Q: Which surface of the target does this antibody Fv cover?

A: The target is a GRF-type domain-containing protein from Triticum. The Fv covers short strands and neighbouring loops that display aromatic side chains and arginines. All structures and binding outcomes here are predicted, not measured.

Q: Here are the sequences, numbered sequentially along each chain rather than by an antibody convention.

Target: MSSGSHGSSASSRFRSGGTSPIPYRVHPMDYEPSVNCYCGRKAPLLTSWTDANPGRRYLCCSRATQGCGFWRWFDPRASPYLRQLLLDLRSKIVRMEGKNALLHMSLEQALCKARR

Starting Fv: VH: EVQLVESGGGLVQPGGSLRLSCAASGFTISSALMTWVRQAPGKGLEWVSYISGGIGNTYYADSVKGRFTISRDNSKNTLYLQMNSLRAEDTAVYYCARGTTVDNLRTMVVWGQGTLVTVSS VL: DIQMTQSPSSLSASVGDRVTITCQASQDIDEALNWYQQKPGKAPKLLIYDAEDLHTGVPSRFSGSGSGTDFTFTISSLQPEDIATYYCQQIYGLPPTFGQGTKVEIK

Predicted structure:
């Protein structure tokens, strides 16, 4: 959950594809033909959710924090329309998840008071 | 605010050694890919070395491999370039730079002001 | 290594002119190309990344385009503060090489 330290970059991140709002349907290693990073290992196929490239798949070094700097875009650049649509959907999902968390806390508090 | 400040440049004789420092502020140095780029007087930019985030894998230009060592001290939030067996062609302003945390990590988004190294007999 | 060739090596233009700089890679580098500005006596500054994406805070008169081997950097209306040397850099391969630079001056 990326809340509110200054800068969305949270400058410490080595996997620069951002936080995925949805799980992968296909395991990142389950693609062919194989592409290797500079380290000689098969590069995972991941999905970026950054503001610039939401929903755009890429290949990078599998050694995330030890990464060799390898990066290849797999998908072409999205149209401006599709990019904005994906960003809007990402924002809606984050907002709805936040509301769900607050509702669960409120329900638990109410249930706790009712027992006592 | 993110800042990088280089130091340690100066005049040194051929075959000598020098250690450059790059003090980082506003971010944790181990969180980013860090780069050294040099520029000989009146010439263009030349990539020298980078160190990846985390445990820090290192990569070097062929022209400096075996003579230069990039490193960092996380407790001092400082990047280093140890330069040994210096040659006249190593004369340049040396810049440190921080990679982006968005998408391709080798895009250099923050640069220091540089430190001059002069190798002359 | 991937060689980057910039053209022209220098140019002079008037305030308000459209300025175009090209960069050619010795092999296909997809969109993995950055443009930097370096004013005299100063450190480089990122303007454009991934061929066409404008870095935060960069004026909209700057733009980039291209993919593969041929890339273009444009200043739509040259301003006095745009006097600088401009460098392309590929970040597709290792080592990540720069072009030789294009010096831009005002007539």
């Amino acid at each position: 959950m990326s809340s509110g330290s200054h800068g969305s970059s949270a400058s410490s991140r080595f996997r620069s594809g951002g936080t995925s709002p949805i799980p992968y349907r296909v395991h990142p290693m389950d693609y062919e033909p194989s592409v290797n990073c500079y380290c000689g290992r098969k590069a995972p196929l991941l999905t970026s959710w950054t503001d610039a490239n939401p929903g755009r798949r890429y290949l990078c070094c599998s050694r995330a924090t030890q990464g060799c700097g390898f990066w290849r875009w797999f998908d072409p650049r999205a149209s401006p329309y599709l990019r904005q649509l994906l960003l809007d959907l990402r924002s809606k999902i984050v907002r709805m998840e936040g509301k769900n968390a607050l509702l669960h806390m409120s329900l638990e508090q109410a249930l706790c008071k009712a027992r006592r | 605010e993110v800042q990088l400040v280089e130091s340690g440049g100066g005049l040194v004789q051929p075959g000598g050694s020098l250690r450059l420092s790059c003090a980082a502020s506003g971010f944790t140095i181990s969180s980013a890919l860090m780069t050294w780029v040099r520029q000989a007087p009146g010439k263009g930019l030349e990539w020298v070395s980078y160190i990846s985030g985390g445990i820090g894998n290192t990569y070097y230009a062929d022209s400096v491999k075996g003579r230069f060592t990039i490193s960092r001290d996380n407790s001092k939030n400082t990047l280093y370039l140890q330069m040994n067996s210096l040659r006249a062609e190593d004369t340049a302003v040396y810049y440190c730079a921080r990679g982006t945390t968005v998408d391709n990590l080798r895009t250099m988004v923050v640069w220091g002001q540089g430190t001059l190294v002069t190798v002359s007999s | 290594d991937i060689q980057m060739t910039q053209s022209p090596s220098s140019l002079s233009a008037s305030v308000g002119d459209r300025v175009t700089i090209t960069c050619q890679a010795s092999q296909d580098i997809d969109e993995a190309l950055n443009w930097y500005q370096q004013k005299p006596g100063k450190a480089p500054k990122l303007l454009i990344y991934d061929a066409e994406d404008l870095h935060t805070g960069v004026p909209s008169r700057f733009s980039g385009s291209g993919s593969g081997t041929d890339f273009t950097f444009t200043i739509s209306s040259l301003q006095p503060e745009d006097i600088a040397t401009y460098y392309c850099q590929q970040i597709y391969g290792l080592p990540p090489t720069f072009g030789q630079g294009t010096k831009v001056e005002i007539k």

Each step is compared with the reference, the best design so far. What does heavy-chain R98L, in CDR-H3, do?

A: R98 has no steady target contact. The swap is predicted to be deleterious and is dropped. No reliable pose emerges, so the arginine may support the loop's shape.

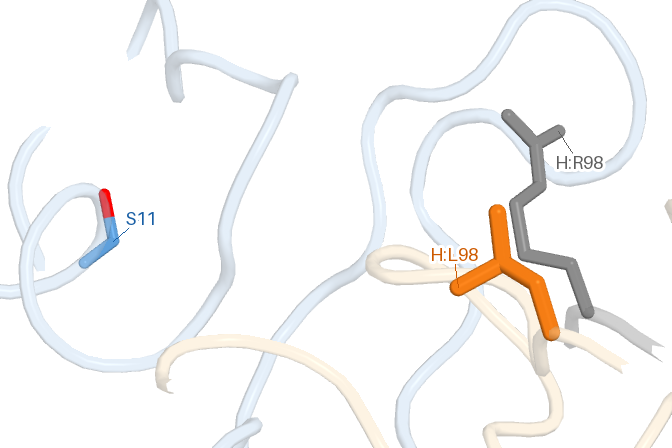
Heavy-chain R98L with target S11; close-ups show the old side chain in gray, the new in orange and target residues in blue. Here and below, any dashes link polar atoms that lie close in one sampled model; some don't hold up in repeat predictions, and the text doesn't count them.

Q: And heavy-chain L105P, in the same loop?

A: L105 also lacks a steady contact. Proline is predicted to be beneficial and enters the reference. It rests against target G69 and may stiffen the loop usefully, although heavy-chain D103 loses its hydrogen bonds to target S48 and T50.

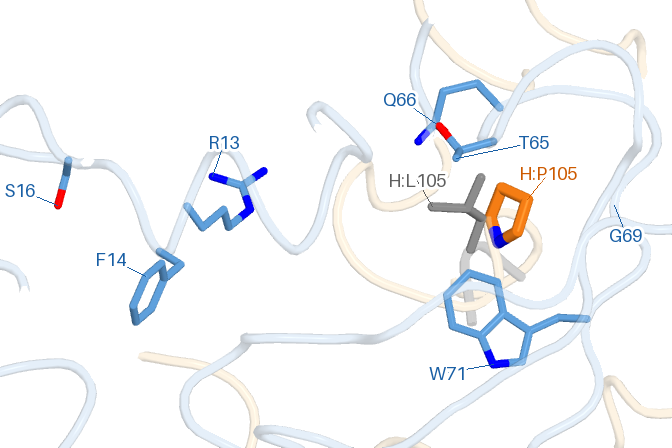
Heavy-chain L105P with target Q66, G69 and W71.

Q: What about light-chain G93V, in CDR-L3?

A: G93 grazes target Y38. This swap is predicted to be deleterious, so glycine stays. Valine only brushes target Y38 and R72, while light-chain Y92 loses its backbone hydrogen bond to Y38. A branched side chain may strain this turn.

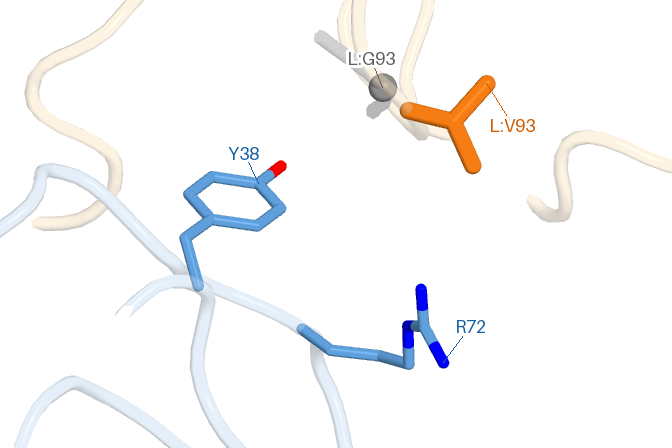
Light-chain G93V with target Y38 and R72.

Q: How does light-chain E31M, in CDR-L1, fare?

A: E31 forms salt bridges with target R56 and R77. Replacing it is predicted to be deleterious, and it is kept. Methionine finds no lasting contact, so the lost charge pairing is the likely cost.

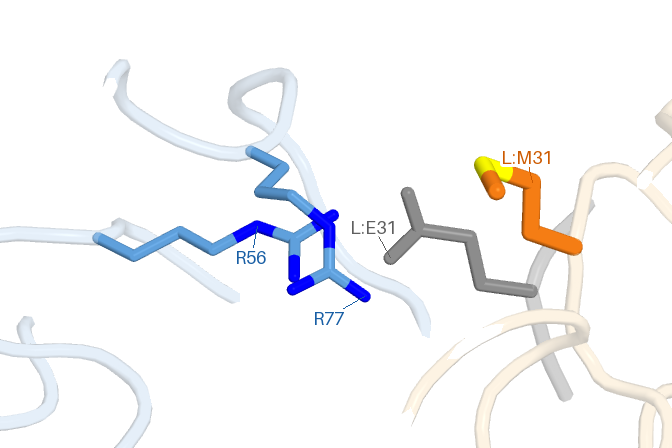
Light-chain E31M with target R56 and R77.

Q: Suppose heavy-chain D103L and P105L come with light-chain D50Y, in CDR-L2?

A: D103 skims target N53, W71 and W73, and P105 lies against G69. D50 hydrogen-bonds to target W73 and, through its backbone, R77. The set is predicted to be strongly deleterious and is discarded. No dependable pose remains. Removing acids beside a basic surface and loosening CDR-H3 could both contribute.

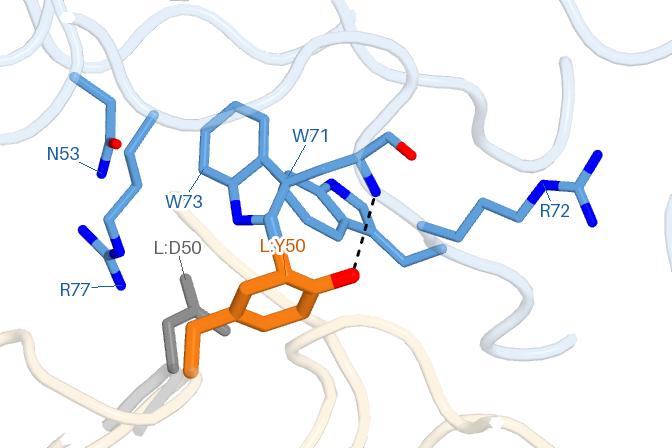
Light-chain D50Y with target W73 and R77.

Q: What happens with light-chain L94R, in CDR-L3?

A: L94 leans on target Y38. Arginine is predicted to be beneficial and is carried forward. It leans on the same ring. Arginine can pair favorably with aromatics, but the unchanged contacts do not explain the gain.

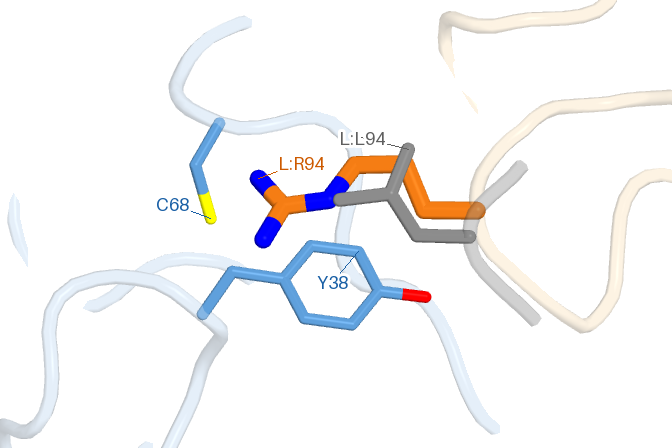
Light-chain L94R with target Y38 and C68.

Q: Take heavy-chain S52R and D103N with light-chain Y49R.

A: S52, in CDR-H2, sits against target G67. D103 lightly touches target N53, W71 and W73, and framework Y49 grazes A52. Together the swaps are predicted to be strongly deleterious, and none is kept. R52 bonds to the target's Q66 backbone and meets G67 and C68, but approaches R63. N103 contacts target W71, while R49 still grazes A52. Charge repulsion is plausible, though no swap is isolated.

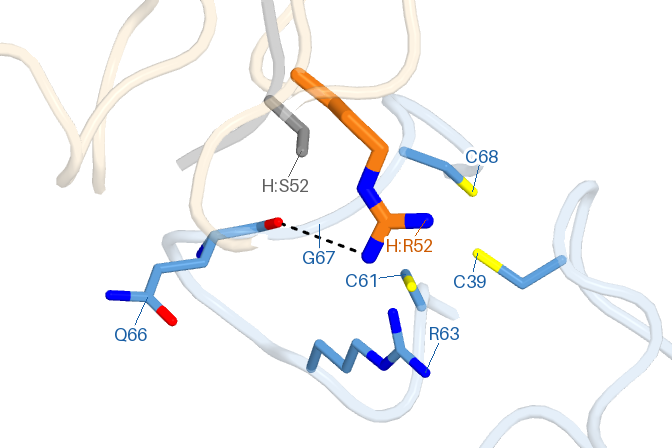
Heavy-chain S52R with target R63, Q66, G67 and C68.

Q: And heavy-chain L33Y, in CDR-H1, with light-chain E31D and D53I?

A: L33 brushes target Q66, G67 and G69, and E31 pairs with R56 and R77. D53, in CDR-L2, touches target A52, hydrogen-bonds to N53 and pairs with R77. The prediction is deleterious, so the reference stands. Y33 makes a backbone hydrogen bond to Q66 and D31 keeps the salt bridges, but I53 retains only A52. Losing its polar contacts may matter, though the blame cannot be assigned.

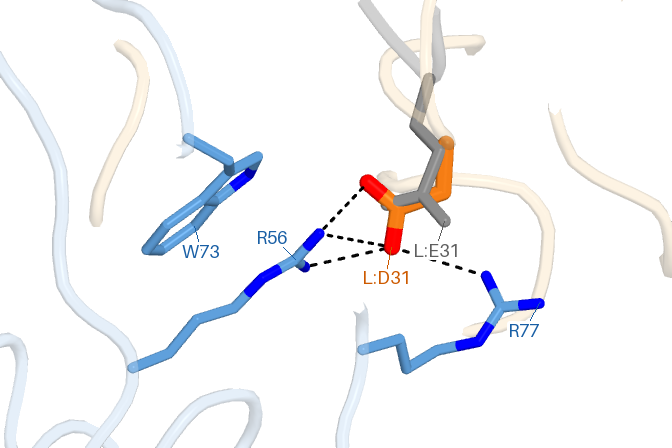
Light-chain E31D with target R56 and R77.

Q: What about heavy-chain I55G, V102T and D103E?

A: I55, in CDR-H2, lies against target R63. V102 barely reaches target T50 and W71, and D103 skims N53, W71 and W73. The combination is predicted to be beneficial and becomes the reference.

The pose shifts. E103 hydrogen-bonds to target T50 and N53 and nestles against T50, W71 and W73, while T102 stays peripheral. The G55 backbone and heavy-chain S52 both bond to target Q66. Glutamate's reach and glycine's flexibility may each help, but the credit belongs to the group.

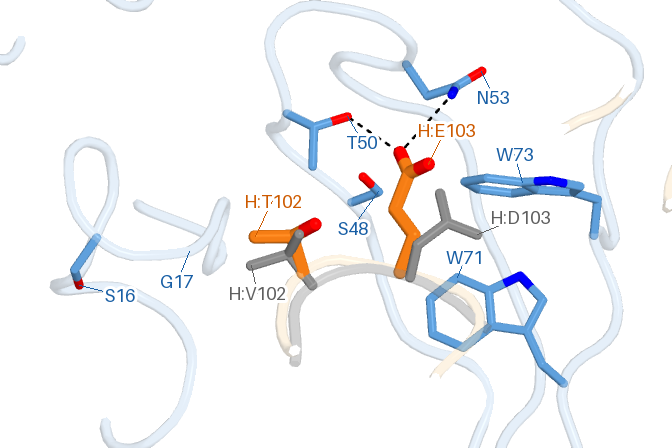
Heavy-chain D103E and V102T with target T50, N53, W71 and W73.

Q: How does light-chain D50Q do?

A: D50 bonds to target W73 and, by its backbone, R77. The swap is predicted to be neutral and is not adopted. Glutamine keeps the backbone bond and rests on W73, while heavy-chain E103 loses its bonds to target T50 and N53. Neither those bonds nor the charge at 50 appears indispensable.

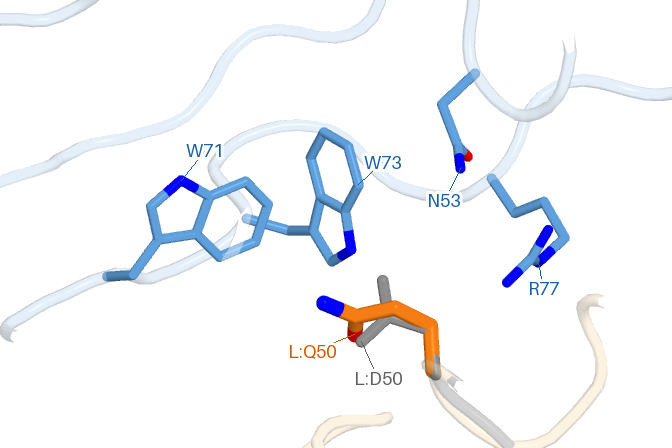
Light-chain D50Q with target W73 and R77.

Q: And light-chain G93D?

A: G93 only grazes target Y38. Aspartate is predicted to be neutral, leaving the reference unchanged. It hydrogen-bonds to Y38, as does the light-chain R94 backbone, while light-chain Y92 loses its own bond there. Such compensation, absent with valine, may explain the tolerance.

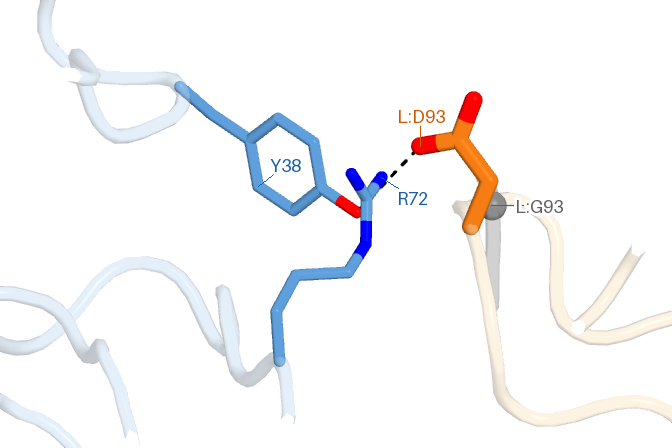
Light-chain G93D with target Y38 and R72.

Q: What comes of heavy-chain E103D and N104P with light-chain R94E?

A: E103 engages target T50, N53, W71 and W73, N104 lies against W71, and R94 against Y38. This step is predicted to be strongly deleterious and is set aside. P104 and E94 keep those partners, but D103 barely reaches T50 and W71. Shorter reach may contribute, as may the added proline or reversed charge.

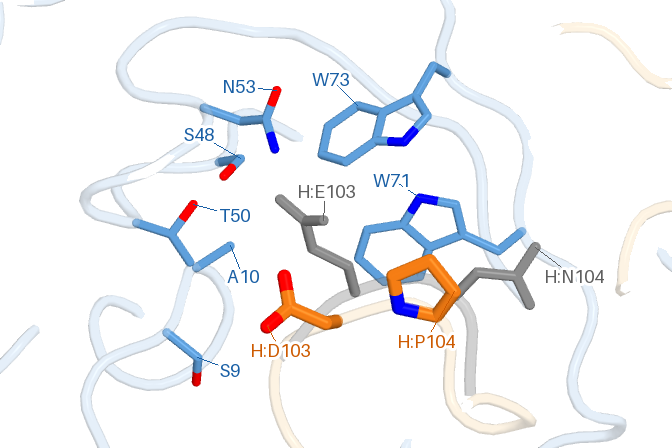
Heavy-chain E103D and N104P with target T50, N53, W71 and W73.

Q: What does light-chain D53E do?

A: D53 touches target A52 and pairs with R77. Lengthening it is predicted to be neutral, so aspartate stays. Glutamate keeps these contacts and adds a salt bridge to target R83, perhaps too exposed to add much.

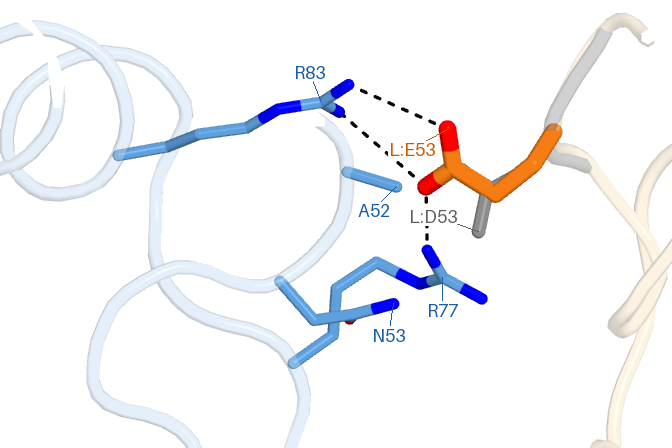
Light-chain D53E with target A52, R77 and R83.

Q: And its neighbour, light-chain E52A?

A: E52 lies along target R77 in a salt bridge. The predicted effect is neutral, and the reference holds. Alanine hardly touches R77, but light-chain E31 and D53 probably supply enough countercharge.

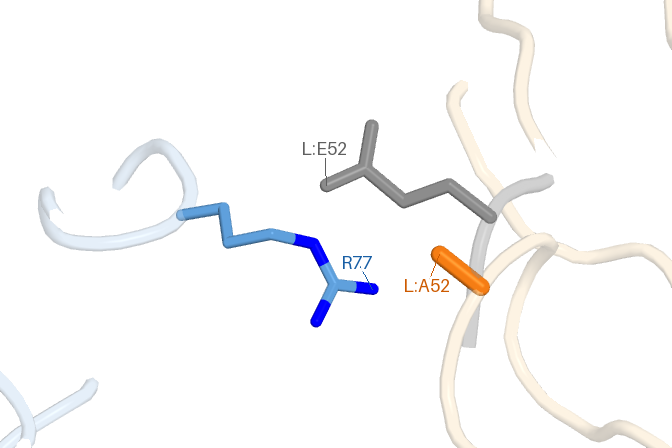
Light-chain E52A with target R77.

Q: How about heavy-chain S52V?

A: S52 rests against target Q66 and hydrogen-bonds to it. Valine is predicted to be strongly deleterious and is rejected. It contacts target G67 and C68 instead, and heavy-chain G53 and G54 lose their backbone bonds to target T65, with G54 also releasing Q66. The small hydroxyl side chain probably keeps the two loops aligned.

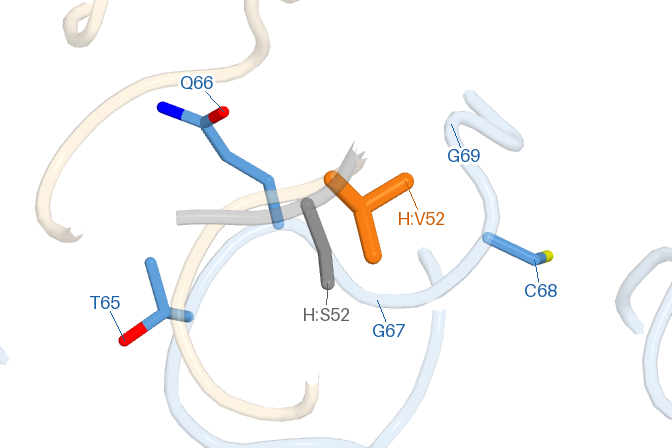
Heavy-chain S52V with target T65, Q66, G67 and C68.

Q: What about heavy-chain Y50K, also in CDR-H2?

A: Y50 hydrogen-bonds to the backbone of target C68. Lysine is predicted to be deleterious, so tyrosine remains. The bond survives, but heavy-chain N57 loses its bond to target Q66 and heavy-chain E103 lets go of T50. The rigid ring may help position its surroundings.

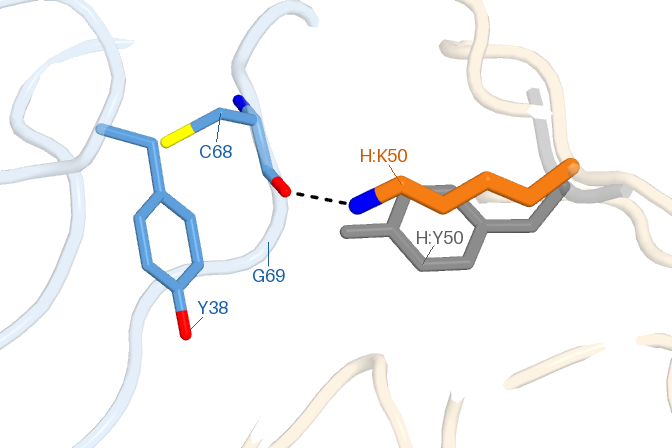
Heavy-chain Y50K with target Y38, C68 and G69.

Q: Which design is best overall?

A: The one carrying heavy-chain I55G, V102T, D103E and L105P with light-chain L94R. It is predicted to bind far better than the start, with a confidently modelled interface.

Final Fv: VH: EVQLVESGGGLVQPGGSLRLSCAASGFTISSALMTWVRQAPGKGLEWVSYISGGGGNTYYADSVKGRFTISRDNSKNTLYLQMNSLRAEDTAVYYCARGTTTENPRTMVVWGQGTLVTVSS VL: DIQMTQSPSSLSASVGDRVTITCQASQDIDEALNWYQQKPGKAPKLLIYDAEDLHTGVPSRFSGSGSGTDFTFTISSLQPEDIATYYCQQIYGRPPTFGQGTKVEIK

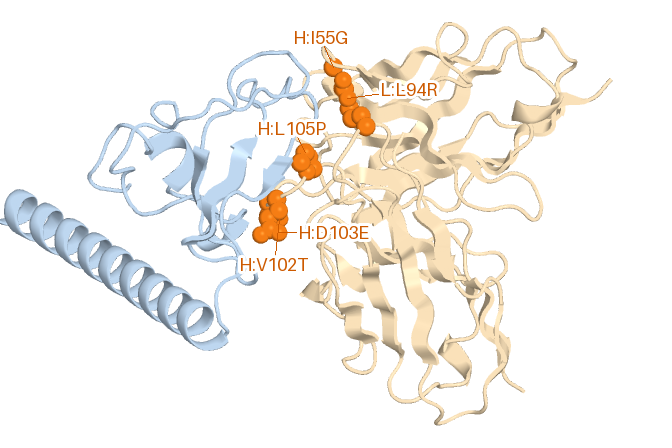
The final complex, with the target pale blue, the binder pale orange and side chains that differ from the start as orange spheres.

Q: So what does this target want from a binder?

A: Against the target's T65 to C68 loop, the predictions favor a glycine-rich CDR-H2 offering backbone hydrogen bonds, with serine at heavy-chain 52 and tyrosine at 50. Near target G69, W71 and W73, they favor heavy-chain P105 and, on evidence from combined swaps only, glutamate at 103. Target R56 and R77 suit an acid at light-chain 31, while light-chain 50 and 52 can each lose their charge. Target Y38 is held by heavy-chain R106 and light-chain Y92 and 94, where arginine is preferred to leucine.

The predictions argue against valine at heavy-chain 52 or light-chain 93, methionine at light-chain 31, lysine at heavy-chain 50, and leucine in place of heavy-chain R98, even though that arginine has no steady target contact.